Substitutions in an antibody Fv designed against a BrnT family toxin

The target is a BrnT family toxin from an unclassified Sphingobium, possibly a single domain of it: MRIEYDPSKRQKTLDARGLDFESIVMMFDRFHLIRTDERKDYGEVRYIMLGLLDERPVICVWTPRGDAIRVISMRIADDDEREIYWRELDRSR

The starting Fv, numbered sequentially along each chain, is: VH: EVQLVESGGGLVQPGGSLRLSCAASEFPISLYAMSWVRQAPGKGLEWVSVILVSGKTYYADSVKGRFTISRDSSKNTLYLQMNSLRAEDTAVYYCARQEFLPFLDYWGQGTLVTVSS VL: DIQMTQPPSPLFASVGDRVTITCRASQSIKRDLAWYQQKPGKAPKLLIYKANKLDSGVPSRFSGSGSETEFTLTISSLQPDDFATYYCQQDLDYPYTFGQGTKVEIK

This is the structural model for those sequences.
């Protein structure tokens, strides 16, 4: 899977949050939830993923680009999102 | 815009069967937990069933064993198979979409099921 | 099952009134509570989730509070558009039970 992103945004996110956009591939290998990002009309389909990195729930926004995906943003899940991640994982078993 | 459109309601005799459909637009139903909620005439809302993203299902005790929730991702459609129908199953049936948090953010307009002799 | 109890309907109010609707859970549901508005002939509409967070586009006169077993929906100044039935729903555990509804009527 090819990963695209804005290189300066990737570096800023890595420096500020310790989250690497390239790590999105590992999120797809673990339990994850995906939603369409409907917060506004972006002129493209965007997805919000709640997944797991380094045993911590993470929110990632991404969009398809042909055979690749473009990572838009990545952040640690808040308390409510974290609770949902573990609860939905337990329910999916 | 997100839309959910239910169909398949109608008049049926006790012991009969119906299959409800809910066609979704503007989002893939495979990415969301999807629920059925019903409302008997003049009564409150009653949660009926959910299918999770994983495919796991849950049912209210009042319908367990008689109703089956399913989906067809290729048709972007949610289903409710209702068997062994009873008078107390008479209601407007809504399909609804669940967010990451388990509240129901979009609802269809409902389809009426009447179970009567 | 977690039972949700709302006060008897109807609740009579006038435009401009502060309206408070309560919802009580039979056991702790933490903050896992949503509020819905339903007008006659229409599907329910989400107002509030996680006890106190407004859904997008919901007027700021609506607010929610509470935790554990006792929850409140408040309309700070009732508008003509707010005459409707309001349902609470716990979303901690299946089955996600609703309260019986509180109808706000003009008086």
């Amino acid at each position: 899977m090819r990963i695209e992103y804005d290189p300066s945004k990737r570096q800023k996110t890595l420096d500020a949050r310790g989250l690497d956009f390239e790590s999105i591939v590992m999120m797809f290998d673990r339990f994850h939830l995906i939603r369409t990002d409907e917060r506004k009309d972006y002129g493209e389909v965007r997805y919000i993923m709640l997944g797991l990195l380094d045993e911590r729930p993470v929110i990632c926004v991404w969009t398809p680009r042909g055979d690749a995906i473009r990572v838009i943003s990545m952040r640690i899940a808040d308390d409510d999102e974290r609770e949902i991640y573990w609860r939905e994982l337990d329910r999916s078993r | 815009e997100v839309q959910l459109v239910e169909s398949g309601g109608g008049l049926v005799q006790p012991g009969g069967s119906l299959r409800l459909s809910c066609a979704a637009s503007e989002f893939p139903i495979s990415l969301y937990a999807m629920s059925w909620v019903r409302q008997a005439p003049g009564k409150g809302l009653e949660w009926v069933s959910v299918i999770l993203v994983s495919g796991k299902t849950y049912y209210a005790d009042s319908v367990k064993g008689r109703f089956t929730i399913s989906r067809d991702s290729s048709k972007n459609t949610l289903y409710l198979q209702m068997n062994s129908l009873r008078a107390e199953d008479t209601a407007v049936y809504y399909c609804a979409r669940q967010e990451f948090l388990p509240f129901l953010d979009y609802w269809g307009q409902g389809t009426l099921v009447t179970v009567s002799s | 099952d977690i039972q949700m109890t709302q006060p008897p309907s109807p609740l009579f109010a006038s435009v401009g009134d502060r309206v408070t609707i309560t919802c009580r859970a039979s056991q702790s549901i933490k903050r896992d509570l949503a509020w819905y508005q339903q007008k006659p002939g229409k599907a329910p509409k989400l107002l509030i989730y996680k006890a106190n967070k407004l859904d997008s586009g919901v007027p700021s006169r609506f607010s929610g509070s509470g935790s554990e077993t006792e929850f409140t929906l408040t309309i700070s100044s009732l508008q003509p558009d707010d005459f409707a039935t309001y349902y609470c729903q716990q979303d901690l555990d299946y089955p996600y039970t609703f309260g019986q509804g509180t109808k706000v009527e003009i008086k």

All structures and binding effects described here are computed, not measured.

Round 1. There is reason to expect that VH F100K makes binding to the target much weaker. In the starting design, which is the first template, this CDR-H3 phenylalanine packs against target strand residues L33, I34, R35 and L50. The lysine variant has no reliable pose, so its contacts are unknown. A flexible cation is presumably a poor replacement for a ring on a largely hydrophobic patch that already carries an arginine. F100 stays.

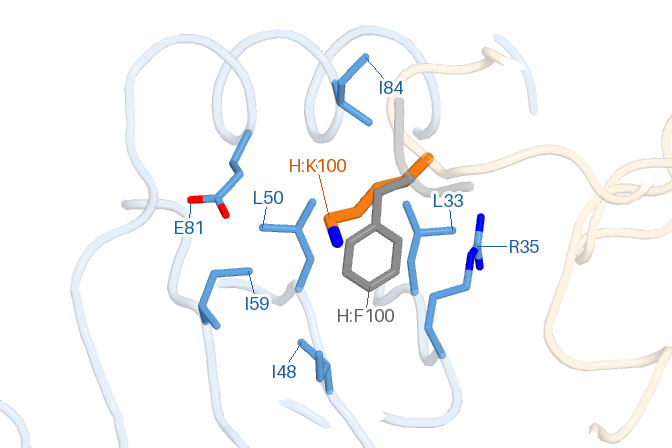
VH F100K laid onto the template's pose, with the old side chain in gray, the new one in orange, and target residues, including L33, R35, L50 and I84, in blue. In every panel, a dashed line is a polar contact in that particular model; the discussion ignores those that don't recur across predictions.

Round 2. Versus the template, the VH E99D variant is probably the stronger binder. In CDR-H3, E99 lies against target R35 without forming a salt bridge, whereas D99 keeps the packing and pairs with the arginine. The shorter side chain apparently places its carboxylate better. Elsewhere, VH Y32 gains a hydrogen bond to target T36, and an unfavorable approach of VL D32 to target E83 disappears. E99D enters the template.

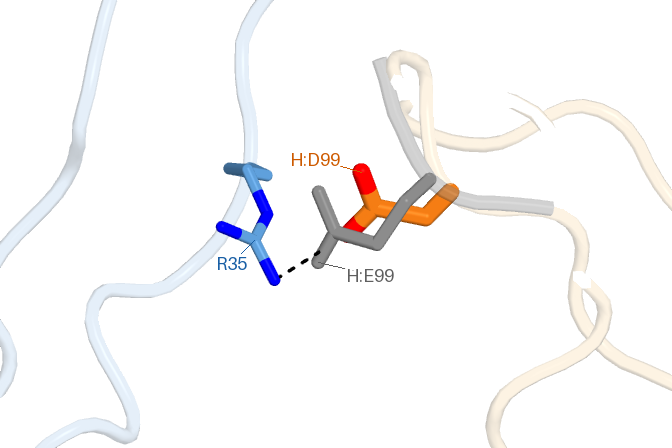
VH E99D beside target R35.

Round 3. In the VH Y32F variant, the binder's predicted hold on the target is stronger. The CDR-H1 tyrosine packs against target R35 and hydrogen-bonds to T36. Phenylalanine gives up that bonding but contacts target I34 and Y47 as well as R35, suggesting that nonpolar packing is worth more here than the hydroxyl. Among other shifts, VH R97 picks up a hydrogen bond to target T36, while VL K53 loses its salt bridge to target D80. Y32F is carried forward.

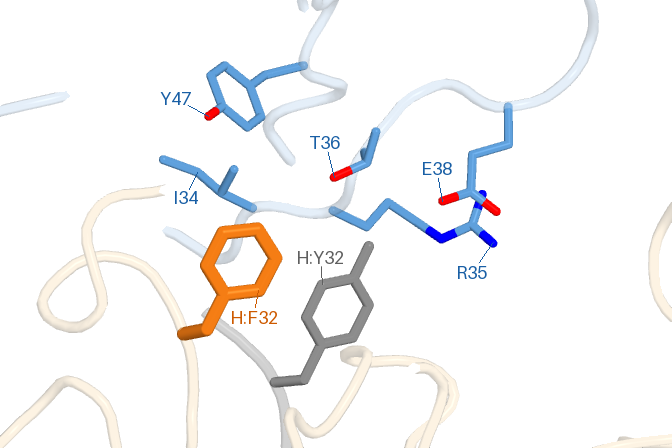
VH Y32F with target I34, R35, T36, E38 and Y47.

Round 4. For VH L104F, the model expects binding to fall sharply. Neither side chain at this CDR-H3 position makes steady contact with the target, and the modest changes elsewhere do not explain the loss. One possibility is that the bulkier ring disturbs the support for the loop bearing VH D99 and F100. The template keeps L104.

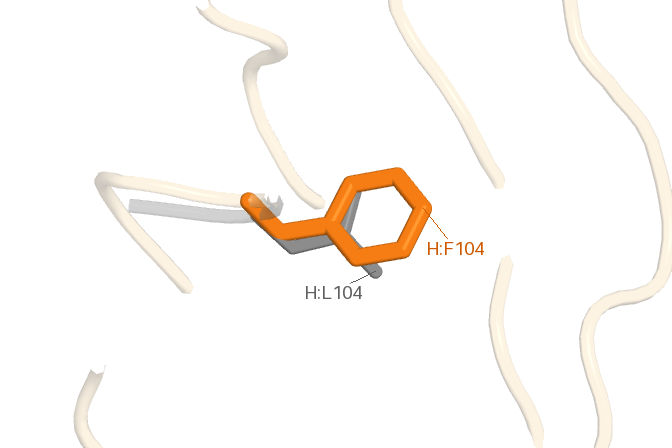
VH L104F, with no target residue near enough to be drawn.

Round 5. The VH S54N variant is predicted to bind the target far worse. In CDR-H2, S54 packs against target helix residue S92 and hydrogen-bonds to its backbone. Asparagine preserves the hydrogen bond but not the packing, and nearby VH L52 loses contact with target R91. The longer polar side chain may keep the loop from settling against the helix. The substitution is dropped.

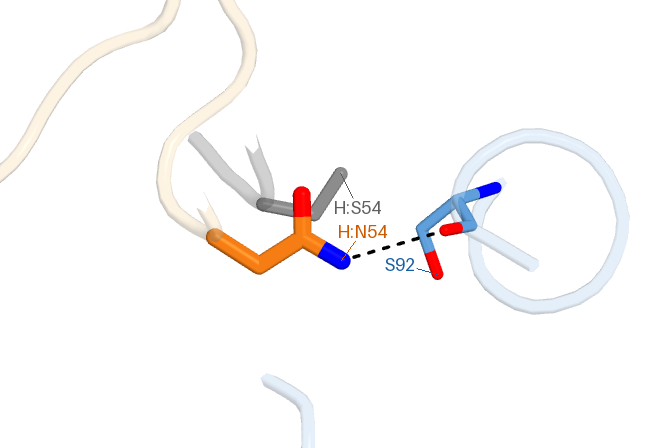
VH S54N next to target S92.

Round 6. There is reason to expect that VH L31V makes binding weaker. The CDR-H1 leucine rests on target I34, which valine only grazes. Both are hydrophobic, so the likely problem is that valine is too short to reach the strand. The template is unchanged.

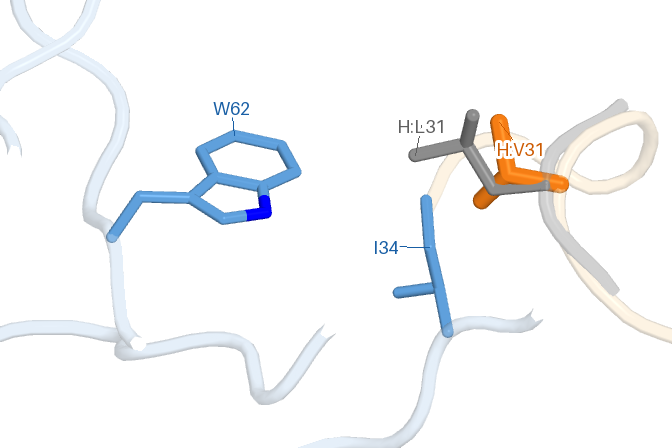
VH L31V with target I34 and W62.

Round 7. Versus the template, the VL D91T variant is probably the stronger binder. The CDR-L3 aspartate has only marginal contact with target R91, and threonine has no steady target contact, so the interface does not explain the gain. Removing a charge that may be partly buried could help indirectly. D91T is adopted.

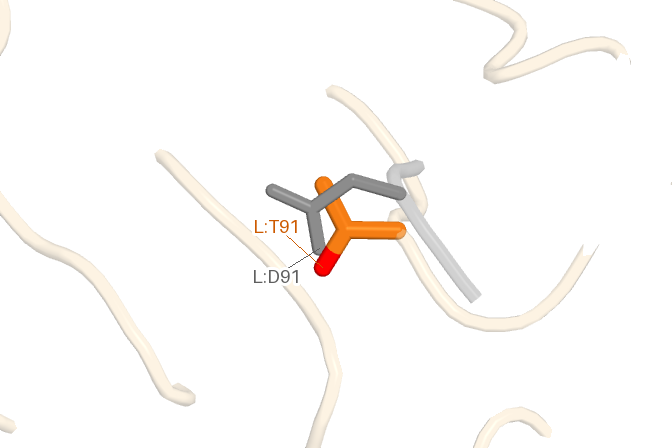
VL D91T, with no target residue close enough to appear.

Round 8. In the VH V53S variant, the computed hold on the target is essentially unchanged. The CDR-H2 valine makes no steady contact, and serine only brushes target H32. Adjacent VH S54 adds a hydrogen bond to target S92 without evident benefit. The position appears peripheral, and V53 remains.

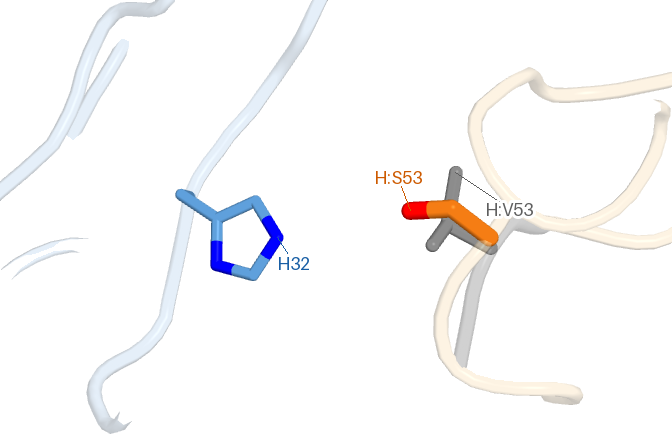
VH V53S near target H32.

Round 9. For VL L92Q, the model expects binding to hold. This CDR-L3 residue hydrogen-bonds to target R91 through its own backbone, which leucine and glutamine both supply, and that probably explains the tolerance. A new salt bridge between VL K30 and target E83 brings no net gain. L92 is retained.

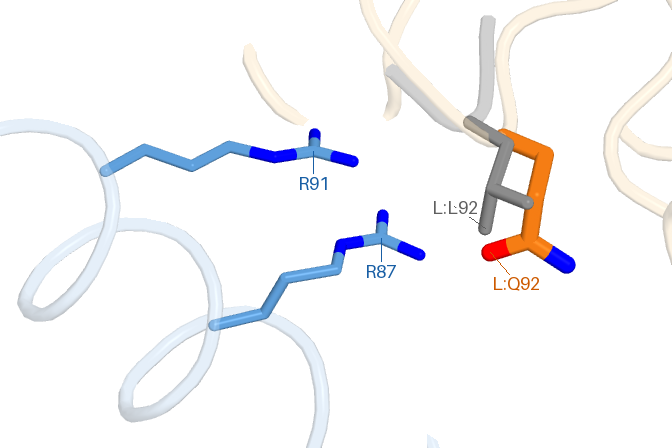
VL L92Q with target R87 and R91.

Round 10. The VH E26F variant is predicted to bind the target about as well as the template. The CDR-H1 glutamate is barely within reach of target Y47, and phenylalanine finds no lasting partner. An aromatic ring seems to offer nothing where it has no surface to cover. E26 stays.

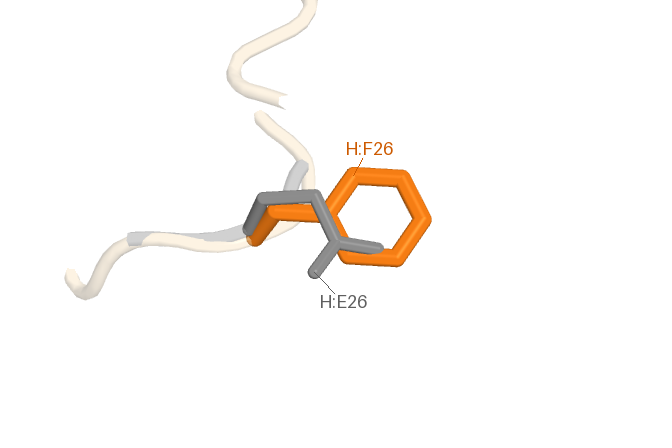
VH E26F, with no target residue within drawing range.

Round 11. There is reason to expect that VH D99K makes binding much weaker. Lysine still lies against target R35, but the salt bridge gives way to two positive charges close together. VH L101 also loses contact with R35, and VH L52 with target R91. Added packing of VH F100 against target I48 and M49 does not compensate. Together with round 2, this suggests that position 99 needs a well-placed negative charge. D99 is kept.

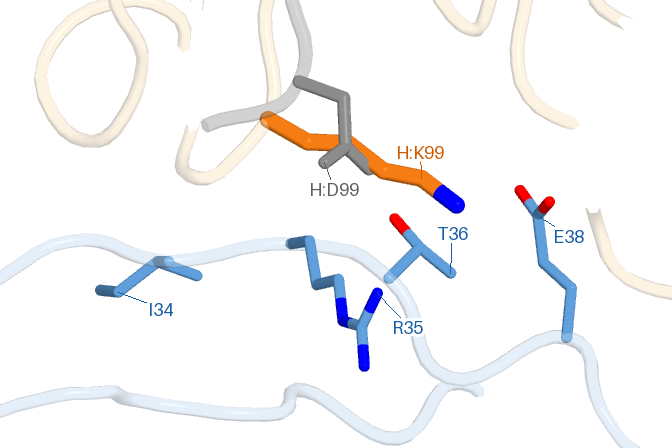
VH D99K with target I34, R35, T36 and E38.

Round 12. Versus the template, the VH L31Y variant is probably the stronger binder. Leucine contacts only target I34, while tyrosine extends across I34, Y47 and W62, and neighboring VH F32 gives up its own contact with I34. A large ring plausibly suits this aromatic part of the sheet. The order of valine, leucine and tyrosine is consistent with a benefit from greater reach. L31Y joins the template.

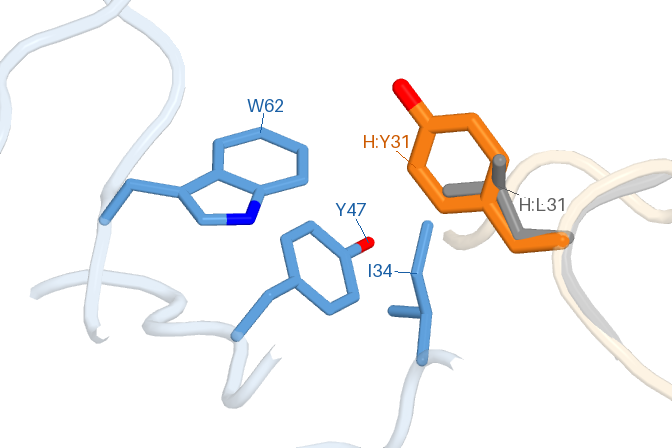
VH L31Y with target I34, Y47 and W62.

Round 13. In the VH S54V variant, the modelled hold on the target is about the same. Valine loses serine's hydrogen bond to the backbone of target S92, but keeps the packing there and adds contact with target F31. Since asparagine kept the bond and fared far worse, a compact fit seems more important at this position than hydrogen bonding. The template retains S54.

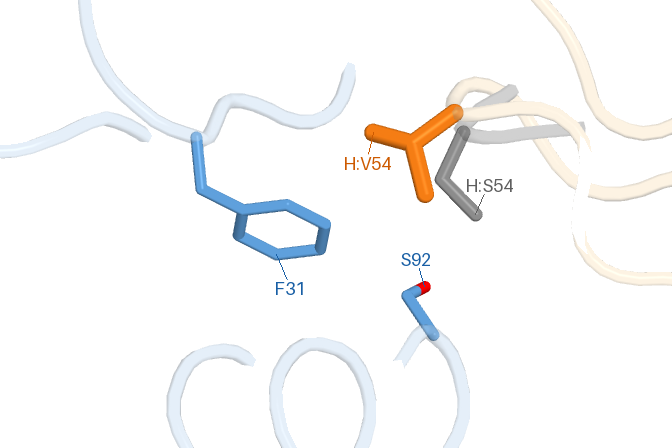
VH S54V with target F31 and S92.

Round 14. For VL D93E, the model expects binding to hold. The CDR-L3 aspartate forms a salt bridge with target R91, whereas the longer glutamate makes only slight contact. That bridge may contribute little, perhaps because other binder residues also engage the arginine and the negative charge is preserved. D93 remains.

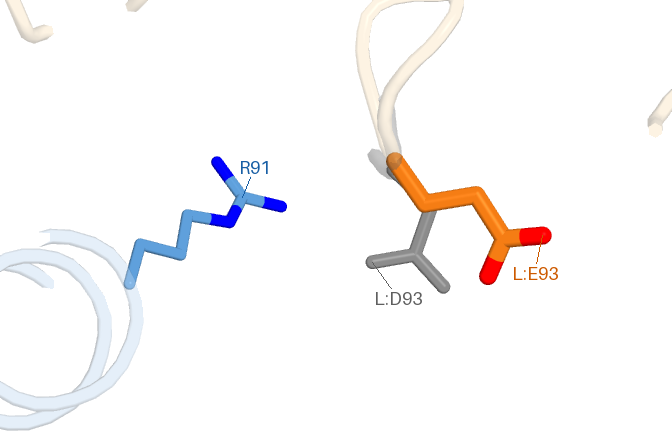
VL D93E beside target R91.

Round 15. The VL S56N variant is predicted to bind the target about as well as the template. The CDR-L2 serine skims target loop residue E38, and asparagine reaches its backbone with a hydrogen bond. Such a bond at the edge of the interface may do little more than replace one to water. The substitution is not carried forward.

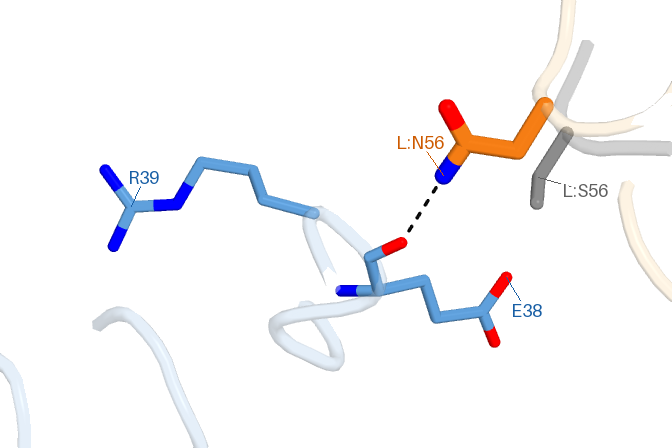
VL S56N with target E38 and R39.

The best design overall is the template from round 12, which combines VH L31Y, VH Y32F, VH E99D and VL D91T. It is predicted to bind far better than the starting design, and its interface is modelled with confidence.

Its sequence is: VH: EVQLVESGGGLVQPGGSLRLSCAASEFPISYFAMSWVRQAPGKGLEWVSVILVSGKTYYADSVKGRFTISRDSSKNTLYLQMNSLRAEDTAVYYCARQDFLPFLDYWGQGTLVTVSS VL: DIQMTQPPSPLFASVGDRVTITCRASQSIKRDLAWYQQKPGKAPKLLIYKANKLDSGVPSRFSGSGSETEFTLTISSLQPDDFATYYCQQTLDYPYTFGQGTKVEIK

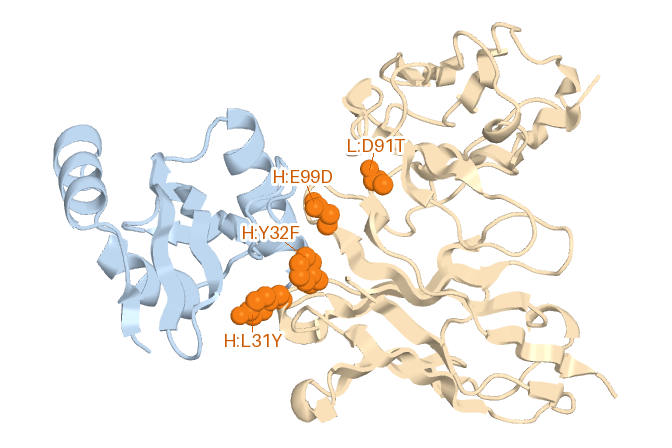
The final complex, with the target in pale blue, the binder in pale orange and the side chains that differ from the start as orange spheres.

For this target, the predictions favor aromatic coverage of the exposed strands. VH 31 does best with a large ring spanning target I34, Y47 and W62, and VH 32 with phenylalanine against target R35 and Y47. VH F100 covers target L33, I34, R35 and L50 and reaches helix residue I84. Amid this packing, target R35 is best met by a short acidic side chain at VH 99.

A second area centers on the target helix bearing R91 and S92. VH L52, VH Y58, VL D93, VL Y96 and the backbone of VL L92 engage R91, while VH 54 suits a compact residue, serine or valine, against S92. At VL 91, threonine is favored over aspartate for reasons the contacts do not reveal.

The predictions argue against lysine at VH 99 or 100, a shorter side chain at VH 31, asparagine at VH 54 and phenylalanine at VH 104, even though the last makes no steady target contact. The substitutions tried at VH 26 and 53 and at VL 56, 92 and 93 make little computed difference, so an extra polar contact at the rim is not in itself a reason to expect tighter binding.